Our target is a helix-turn-helix transcriptional regulator from Gammaproteobacteria, or possibly one domain of it: MSLNRGRRIRKAMGQRHINKHYALAAAMGVSESAVSRWCQGGPMTLANVITLCEYLDVSADWLLLGRGGMEQHRQPTPWPAELPFPDLCDRARAHLMRVLQDPASGY

We start from an antibody Fv, with its heavy chain (HC) and light chain (LC) each numbered sequentially: VH: EVQLVESGGGLVQPDGSLRLSCAVSGYSITSIGIWNWIRQAPGKGLEWVASVTYRGNIFYNPSVKGRITISRDDSKNTFYLQMNSLRAEDTAVYYCARSRLNIIKNGFDVWGQGTLVTVSS VL: DIQLTQSPSSLSASVGDRVTITCRASQSIDPDYGNTLNWYQQKPGKAPKLLIYAASRLESGVPSRFSGSGSGTDFTLTISSLQPEDFATYYCQQGSPQSRTFGQGTKVEIK

Here is the predicted structure of the unmutated complex.
């Protein structure tokens, strides 16, 4: 359960001009009540999280954790010469975003 | 590089049947996306025929409902268009195309080269 | 279904000309359904190529002389300075996962 995740879902929908839950539900092949539950912080399957992030074109890191920007996934992660712990986290985040964005990934 | 290749077109008699195939390479048809058939009659515009999503949801143009079936074979990374009871108006080049399941980037971004179906008298 | 009507159906133009093509929808293109307006270029014997998505966003690899604008029922594709490779037929297209339709096409020919 995450009320903050529900708020971010509603914010993402607003940014994509989706004013109605039924529109998102139809696009994702889910019930309108499922979308309403997600907007209130209710549980989501991993498959639905992936589809939601892809459809709304938003960062999974931002959606799930509130970290980074909504559209962070659109930018490549900088790749410095060394591998400090913060750099490894950035690379892992970028890889997850590319997997969620890349239809060929099979994820 | 993602590539789509249609096959199975040809000459067919009225009321006949034909199955078109779209072989996909460089991308899994089970990955997030929508797999589409679009047709174009000679000298005419484009007409969407059918789609199947990566989850298996199917949508048809009402003009072809009941005569045309879209399907897929995930093990062959291929999707199909089964056309029955063919009529002269079904004569067209048939394209397969991918669209992203993405509200912003929802156009048909990868196309095959097309396969001609001719329904002769 | 939403019908799309393009104007003009054909036009003749010279290299360097500014070309404007319009697409009018029978109903508002409703973002509540994830419904946007896309533009395609098709050359004879070739598959269509996506130029513009979401009414105004340029597809990767498409020259910046192409631009799109509009909302609601009225949309425009503009080619700011026509090049020899731009003589083709252009289509608008709207759709959600459940339904997609194309305009009838606009043929751009060399004068």

The site combines the target's helical residues Arg16, Tyr22, Ala23, Ala27, Met28, Ile50, Thr51, Glu54, Tyr55, Leu56 and Arg74 with its loop residues His17, Ile18, Gly29 and Asp57. Every structure and binding outcome here is computed, with no measurement behind it. The starting antibody, our first baseline, has no reliable pose on the target.

We begin with arginine in place of both HC Tyr27 and HC Tyr54, and alanine in place of LC Arg57. The result is a predicted loss. With no dependable pose before or after, we cannot trace it to a contact.

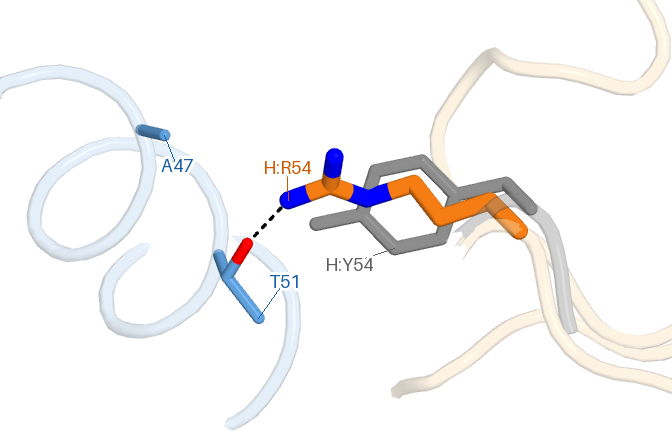
Arginine replaces HC Tyr54 near target Ala47 and Thr51, with the old side chain gray, the new one orange and the target's residues blue. In every panel, a dashed line is a polar contact in that particular model; the text counts only contacts that most of the models share.

Next comes phenylalanine in place of HC Tyr54, with serine in place of HC Asn102. Computed binding goes down. One replacement removes a hydroxyl and the other shortens a polar side chain, but the placement remains too uncertain to say which matters.

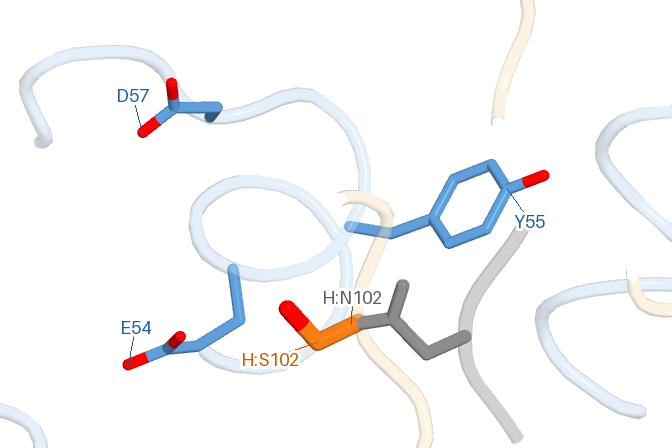
Serine replaces HC Asn102, shown with target Glu54, Tyr55 and Asp57.

Phenylalanine in place of both HC Leu101 and LC Tyr33 is predicted to be neutral. We do now get contacts to look at. HC Phe101, in CDR-H3, lies against target Ala27, Met28, Thr51 and Tyr55, while LC Phe33, in CDR-L1, meets target Ala23. These largely nonpolar surfaces suit aromatic rings, yet the baseline stays.

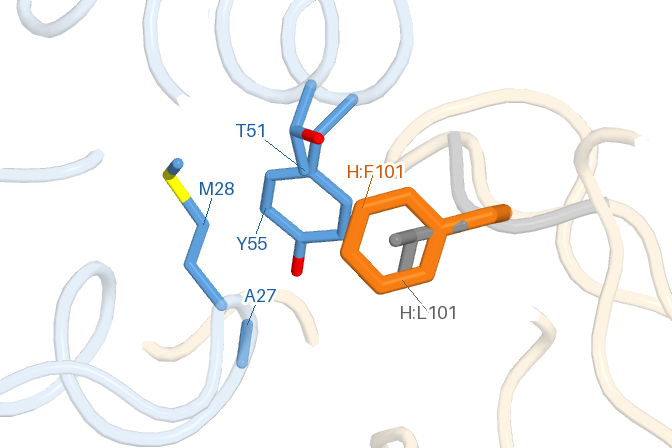
Phenylalanine replaces HC Leu101 among target Ala27, Met28, Thr51 and Tyr55.

With tyrosine alone in place of HC Leu101, the antibody is predicted to bind more weakly, and no clear pose emerges. A hydroxyl may be unwelcome on that nonpolar patch, though the previous design also differs at LC position 33.

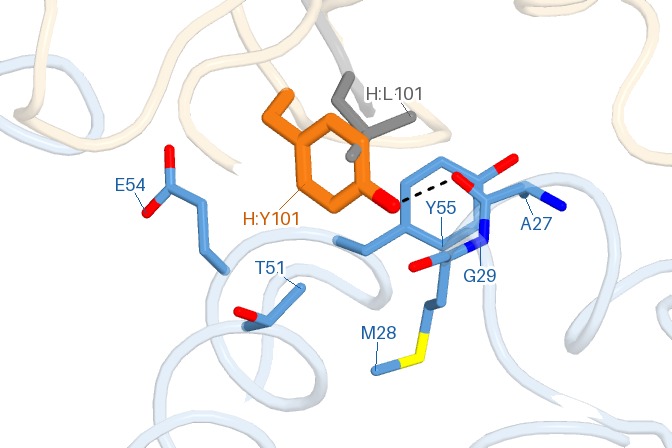
Tyrosine replaces HC Leu101, with target Ala27, Met28, Thr51 and Tyr55 among the residues drawn.

Histidine in place of HC Tyr27, together with phenylalanine in place of HC Asn102, is predicted to be deleterious. CDR-H3 trades a hydrogen-bonding amide for a ring, but we have no trustworthy contacts to explain the result.

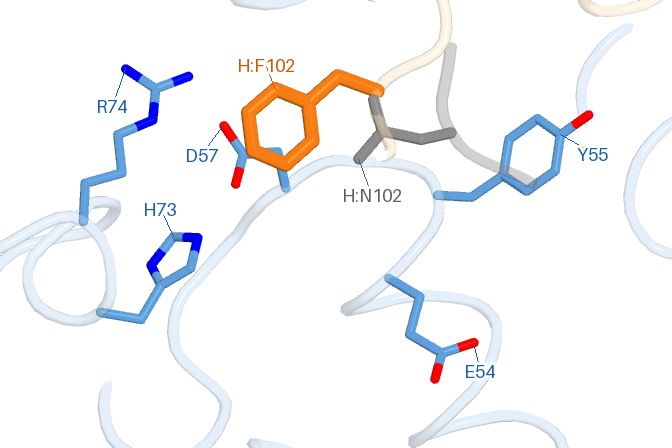
Phenylalanine replaces HC Asn102 near target Glu54, Tyr55, Asp57, His73 and Arg74.

Now take aspartate in place of HC Ser31, serine in place of HC Arg55 and glycine in place of HC Asn57. Computed binding falls. These loops become more negative and lose side-chain bulk, and the docking stays unresolved.

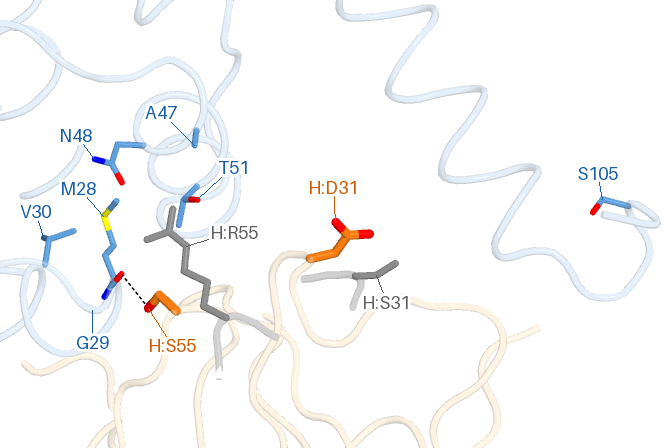
Serine replaces HC Arg55 and aspartate replaces HC Ser31, near target residues including Met28, Gly29 and Thr51.

The next design has valine in place of HC Ile32, asparagine in place of HC Arg55 and serine in place of HC Asn102. This is predicted to be damaging. Each heavy-chain CDR gets a shorter side chain, but without a settled pose the cause is open.

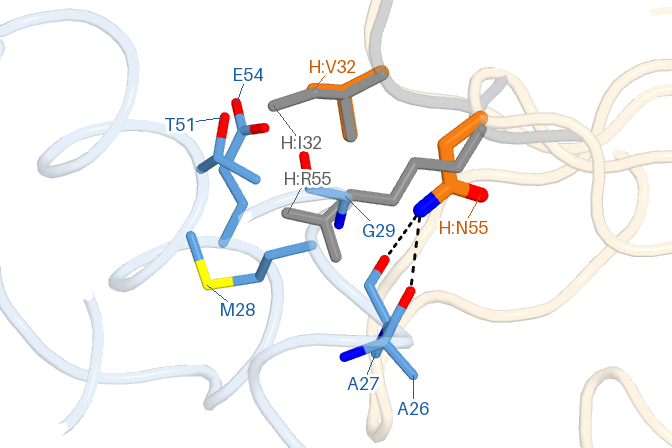
Asparagine replaces HC Arg55 and valine replaces HC Ile32 near target Ala27, Met28, Thr51 and Glu54, with the old binder overlaid on the new pose.

Tyrosine in place of HC Ile103, glycine in place of HC Ile104 and serine in place of LC Asp32 leave computed binding about level. The tip of CDR-H3 changes considerably, but neither version docks convincingly, so we learn little about its preferences.

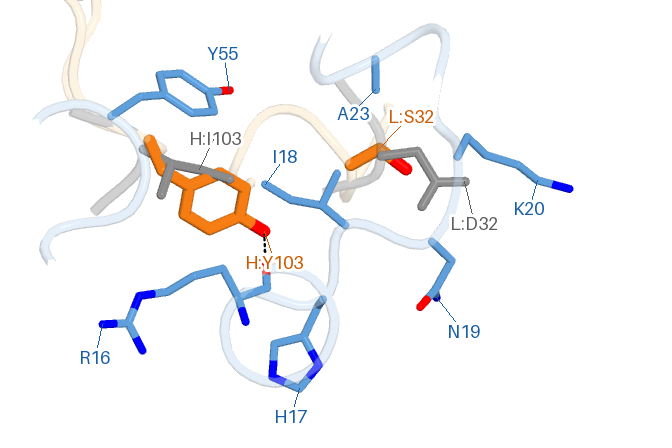
Tyrosine replaces HC Ile103 and serine replaces LC Asp32, beside target residues including Arg16, Ile18, Asn19 and Tyr55.

With tyrosine in place of HC Arg100 and phenylalanine in place of LC Gly34, we get a predicted loss. The added rings establish no reliable interface, and we are still working from the starting antibody.

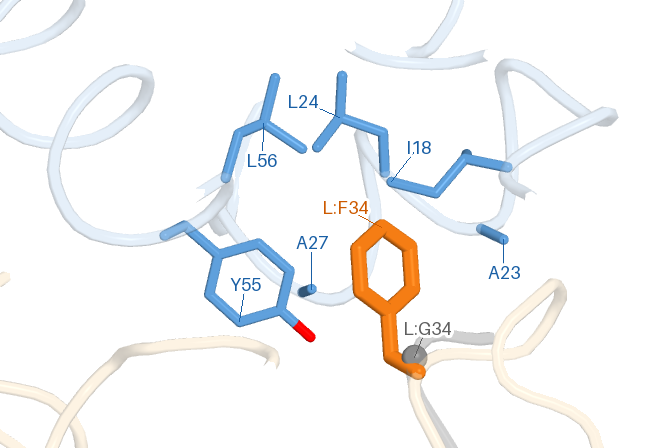
Phenylalanine replaces LC Gly34 near target Ile18, Ala23, Leu24, Ala27, Tyr55 and Leu56.

Now we combine aspartate in place of HC Thr53 with phenylalanine in place of both HC Leu101 and LC Tyr33. The predicted gain is large, and all three enter the baseline. HC Phe101 rests on target Ala27, Thr51 and Tyr55, and LC Phe33 on target Tyr22 and Ala23.

The two rings alone were predicted to be neutral, so HC Asp53 makes the difference in their company. Yet it has no lasting contact with the target. It might help organize CDR-H2, but the contacts do not tell us.

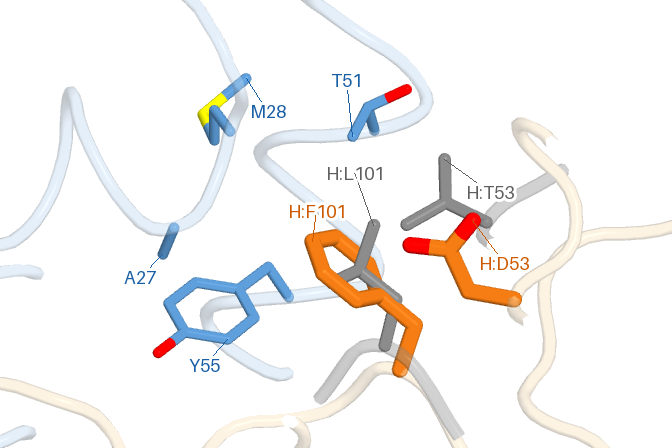
Phenylalanine replaces HC Leu101 and aspartate replaces HC Thr53, shown with target Ala27, Met28, Thr51 and Tyr55.

From this baseline, leucine in place of HC Arg55 is predicted to bind far more weakly. The arginine hydrogen-bonds to the backbone of target Ala27 and Met28. Leucine cannot donate those bonds, which probably explains why the pose becomes uncertain.

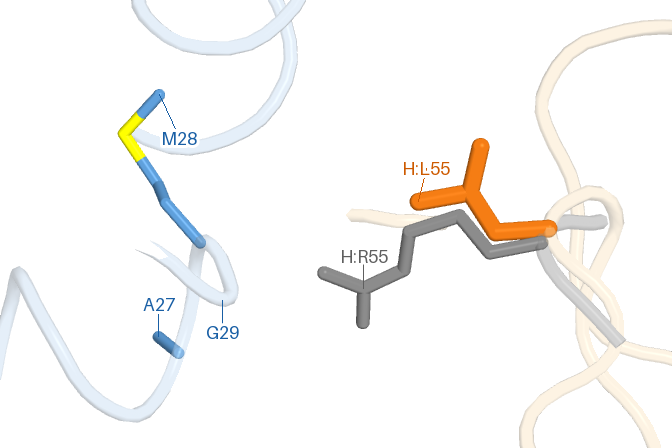
Leucine replaces HC Arg55 near target Ala27, Met28 and Gly29, with the variant overlaid on the earlier pose.

Glutamate in place of HC Arg100, with alanine in place of HC Phe101, sends computed binding sharply down. The arginine's salt bridge to target Glu54 gives way to a potential repulsion, and the ring covering target Ala27, Thr51 and Tyr55 is gone. Either could account for the loss of a defined pose.

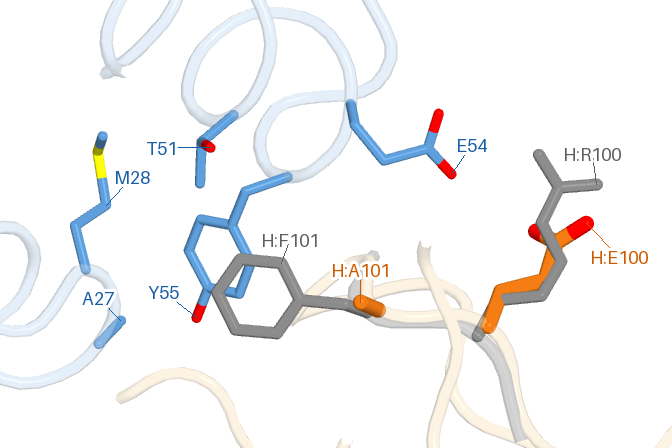
Alanine replaces HC Phe101 and glutamate replaces HC Arg100 near target Ala27, Thr51, Glu54 and Tyr55, overlaid on the earlier pose.

Tyrosine in place of HC Ile32 and phenylalanine in place of HC Ile103 are together predicted to be severely damaging. In the baseline, HC Ile32 leans on target Glu54. HC Ile103 nestles among target Arg16, Ile18, Tyr55 and Leu56, with a backbone-to-backbone hydrogen bond to that tyrosine. The variant has no secure pose, perhaps because one or both rings are too bulky.

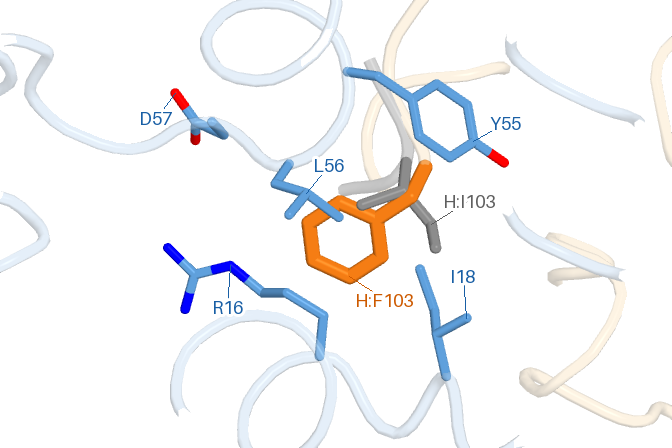
Phenylalanine replaces HC Ile103 among target Arg16, Ile18, Tyr55, Leu56 and Asp57.

Phenylalanine in place of HC Tyr54, this time alone, is predicted to be advantageous and joins the baseline. Either ring only grazes target Thr51, so the local contacts offer no explanation. Elsewhere, LC Arg57 no longer sits close to target Arg16, which may ease repulsion. The earlier predicted loss with this replacement involved a different baseline and a second change.

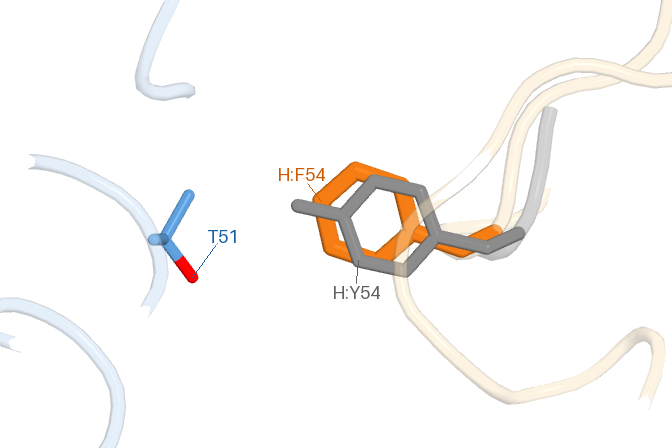
Phenylalanine replaces HC Tyr54 beside target Thr51.

Lysine in place of HC Arg100 is predicted to be tolerated, with no real change, so arginine stays. In this comparison both make only slight contact with target Glu54. Both are positive, which may be all that this acidic neighbor requires.

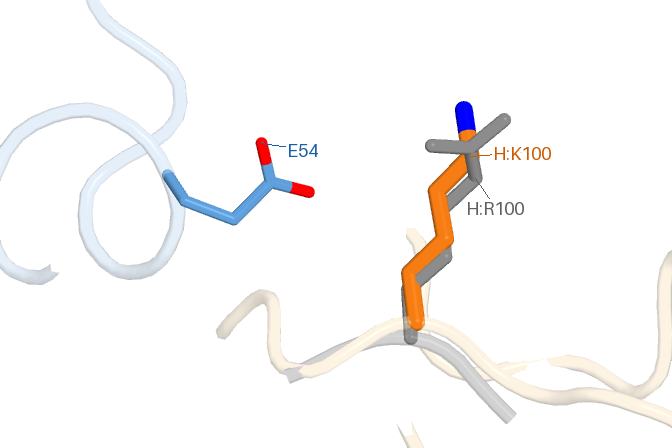
Lysine replaces HC Arg100 beside target Glu54.

Threonine in place of HC Ile104, with alanine in place of LC Pro31, is predicted to be neutral and is not kept. The isoleucine lies against target Arg16 and Asp57, whereas threonine keeps the Asp57 contact and hydrogen-bonds to target Asp57 and Arg74. LC Asp32 also gains a backbone hydrogen bond to target Asn19. However, HC Lys105 loses its salt bridge to target Asp57, and the alanine only brushes target His17, where proline sat snugly. These changes plausibly cancel.

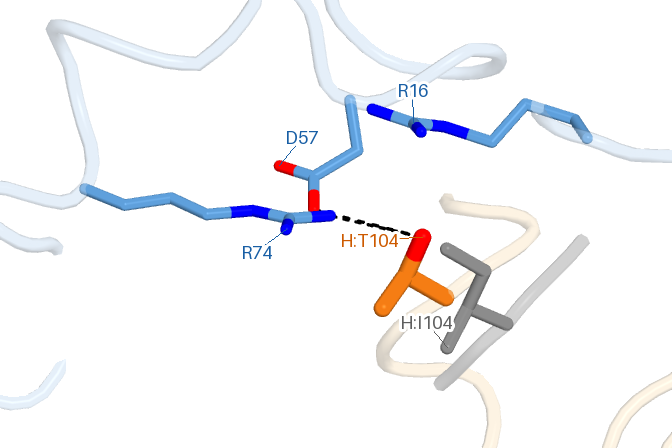
Threonine replaces HC Ile104 near target Arg16, Asp57 and Arg74.

Aspartate in place of HC Ile103, glutamate in place of LC Gly34 and tyrosine in place of LC Arg57 bring a large predicted loss. The aspartate puts charge where isoleucine meets target Ile18, Tyr55 and Leu56, and the glutamate adds bulk where glycine just reaches target Tyr55. Either may outweigh any relief from removing a positive charge near target Arg74, and the pose is no longer dependable.

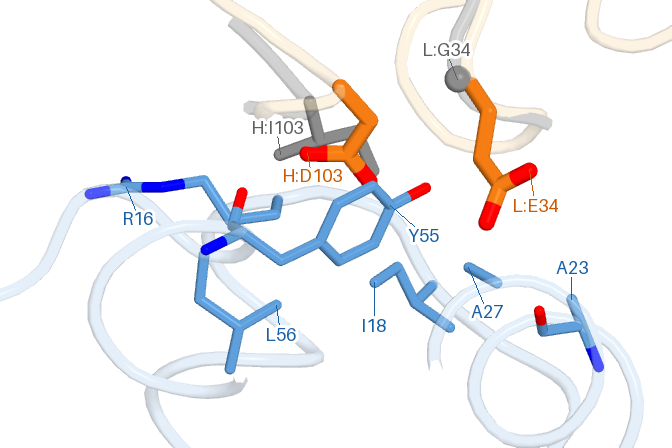
Aspartate replaces HC Ile103 and glutamate replaces LC Gly34 near target Ile18, Tyr55 and Leu56, overlaid on the earlier pose.

With serine in place of LC Asp32 and glutamine in place of LC Glu59, the antibody is predicted to bind more tightly, and we keep both. The aspartate's hydrogen bond to target Asn19 gives way to light contact with target His17, Ile18 and Ala23. Neither residue at LC position 59 steadily touches the target. Both replacements remove negative charge, but the contacts do not explain the predicted gain.

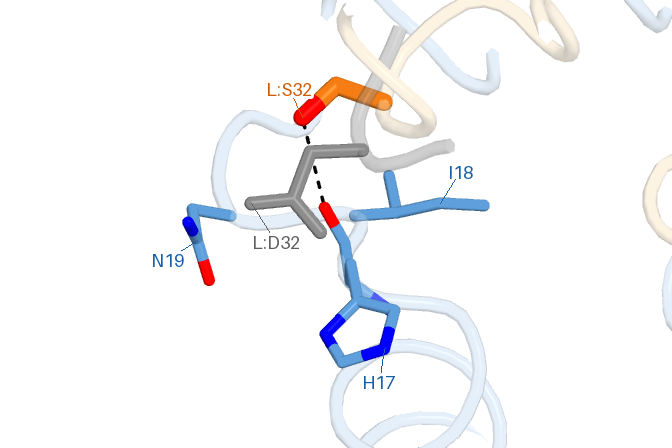
Serine replaces LC Asp32 near target His17, Ile18 and Asn19.

That design is the best overall, with a confidently modelled interface and a large predicted gain over the start. It carries HC Asp53, Phe54 and Phe101, and LC Ser32, Phe33 and Gln59: VH: EVQLVESGGGLVQPDGSLRLSCAVSGYSITSIGIWNWIRQAPGKGLEWVASVDFRGNIFYNPSVKGRITISRDDSKNTFYLQMNSLRAEDTAVYYCARSRFNIIKNGFDVWGQGTLVTVSS VL: DIQLTQSPSSLSASVGDRVTITCRASQSIDPSFGNTLNWYQQKPGKAPKLLIYAASRLQSGVPSRFSGSGSGTDFTLTISSLQPEDFATYYCQQGSPQSRTFGQGTKVEIK

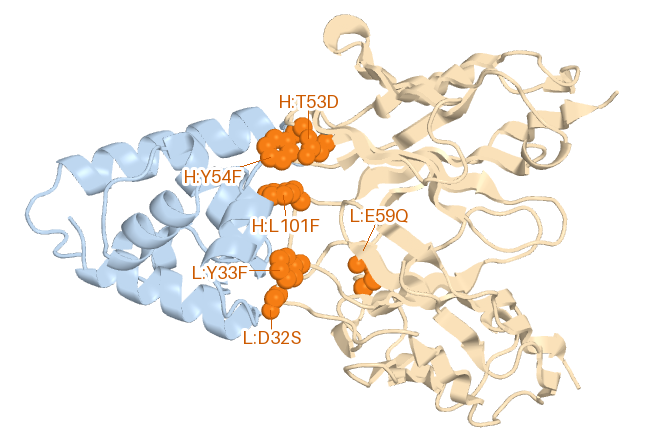
The final complex shows the target in pale blue, the binder in pale orange and side chains that differ from the start as orange spheres.

So what does this target want? The predictions favor a nonpolar center, with phenylalanine at HC 101 over target Ala27, Thr51 and Tyr55, isoleucine at HC 103 against target Ile18, Tyr55 and Leu56, and phenylalanine at LC 33 on target Tyr22 and Ala23. HC Ile32 extends the packing to target Ile50 and Glu54.

Around that center, they favor hydrogen-bond donors and positive charge. HC Arg55 reaches the target's backbone, arginine or lysine at HC 100 faces target Glu54, and HC Asn102 and Lys105 engage target Asp57. They also favor HC Asp53 and Phe54, and LC Ser32 paired with Gln59, for reasons the contacts leave unclear.

The clearest thing to avoid is losing the arginine at HC 55. From combined replacements, the predictions also caution against acids at HC 100, HC 103 or LC 34, larger rings at HC 32 or 103, and a small residue at HC 101.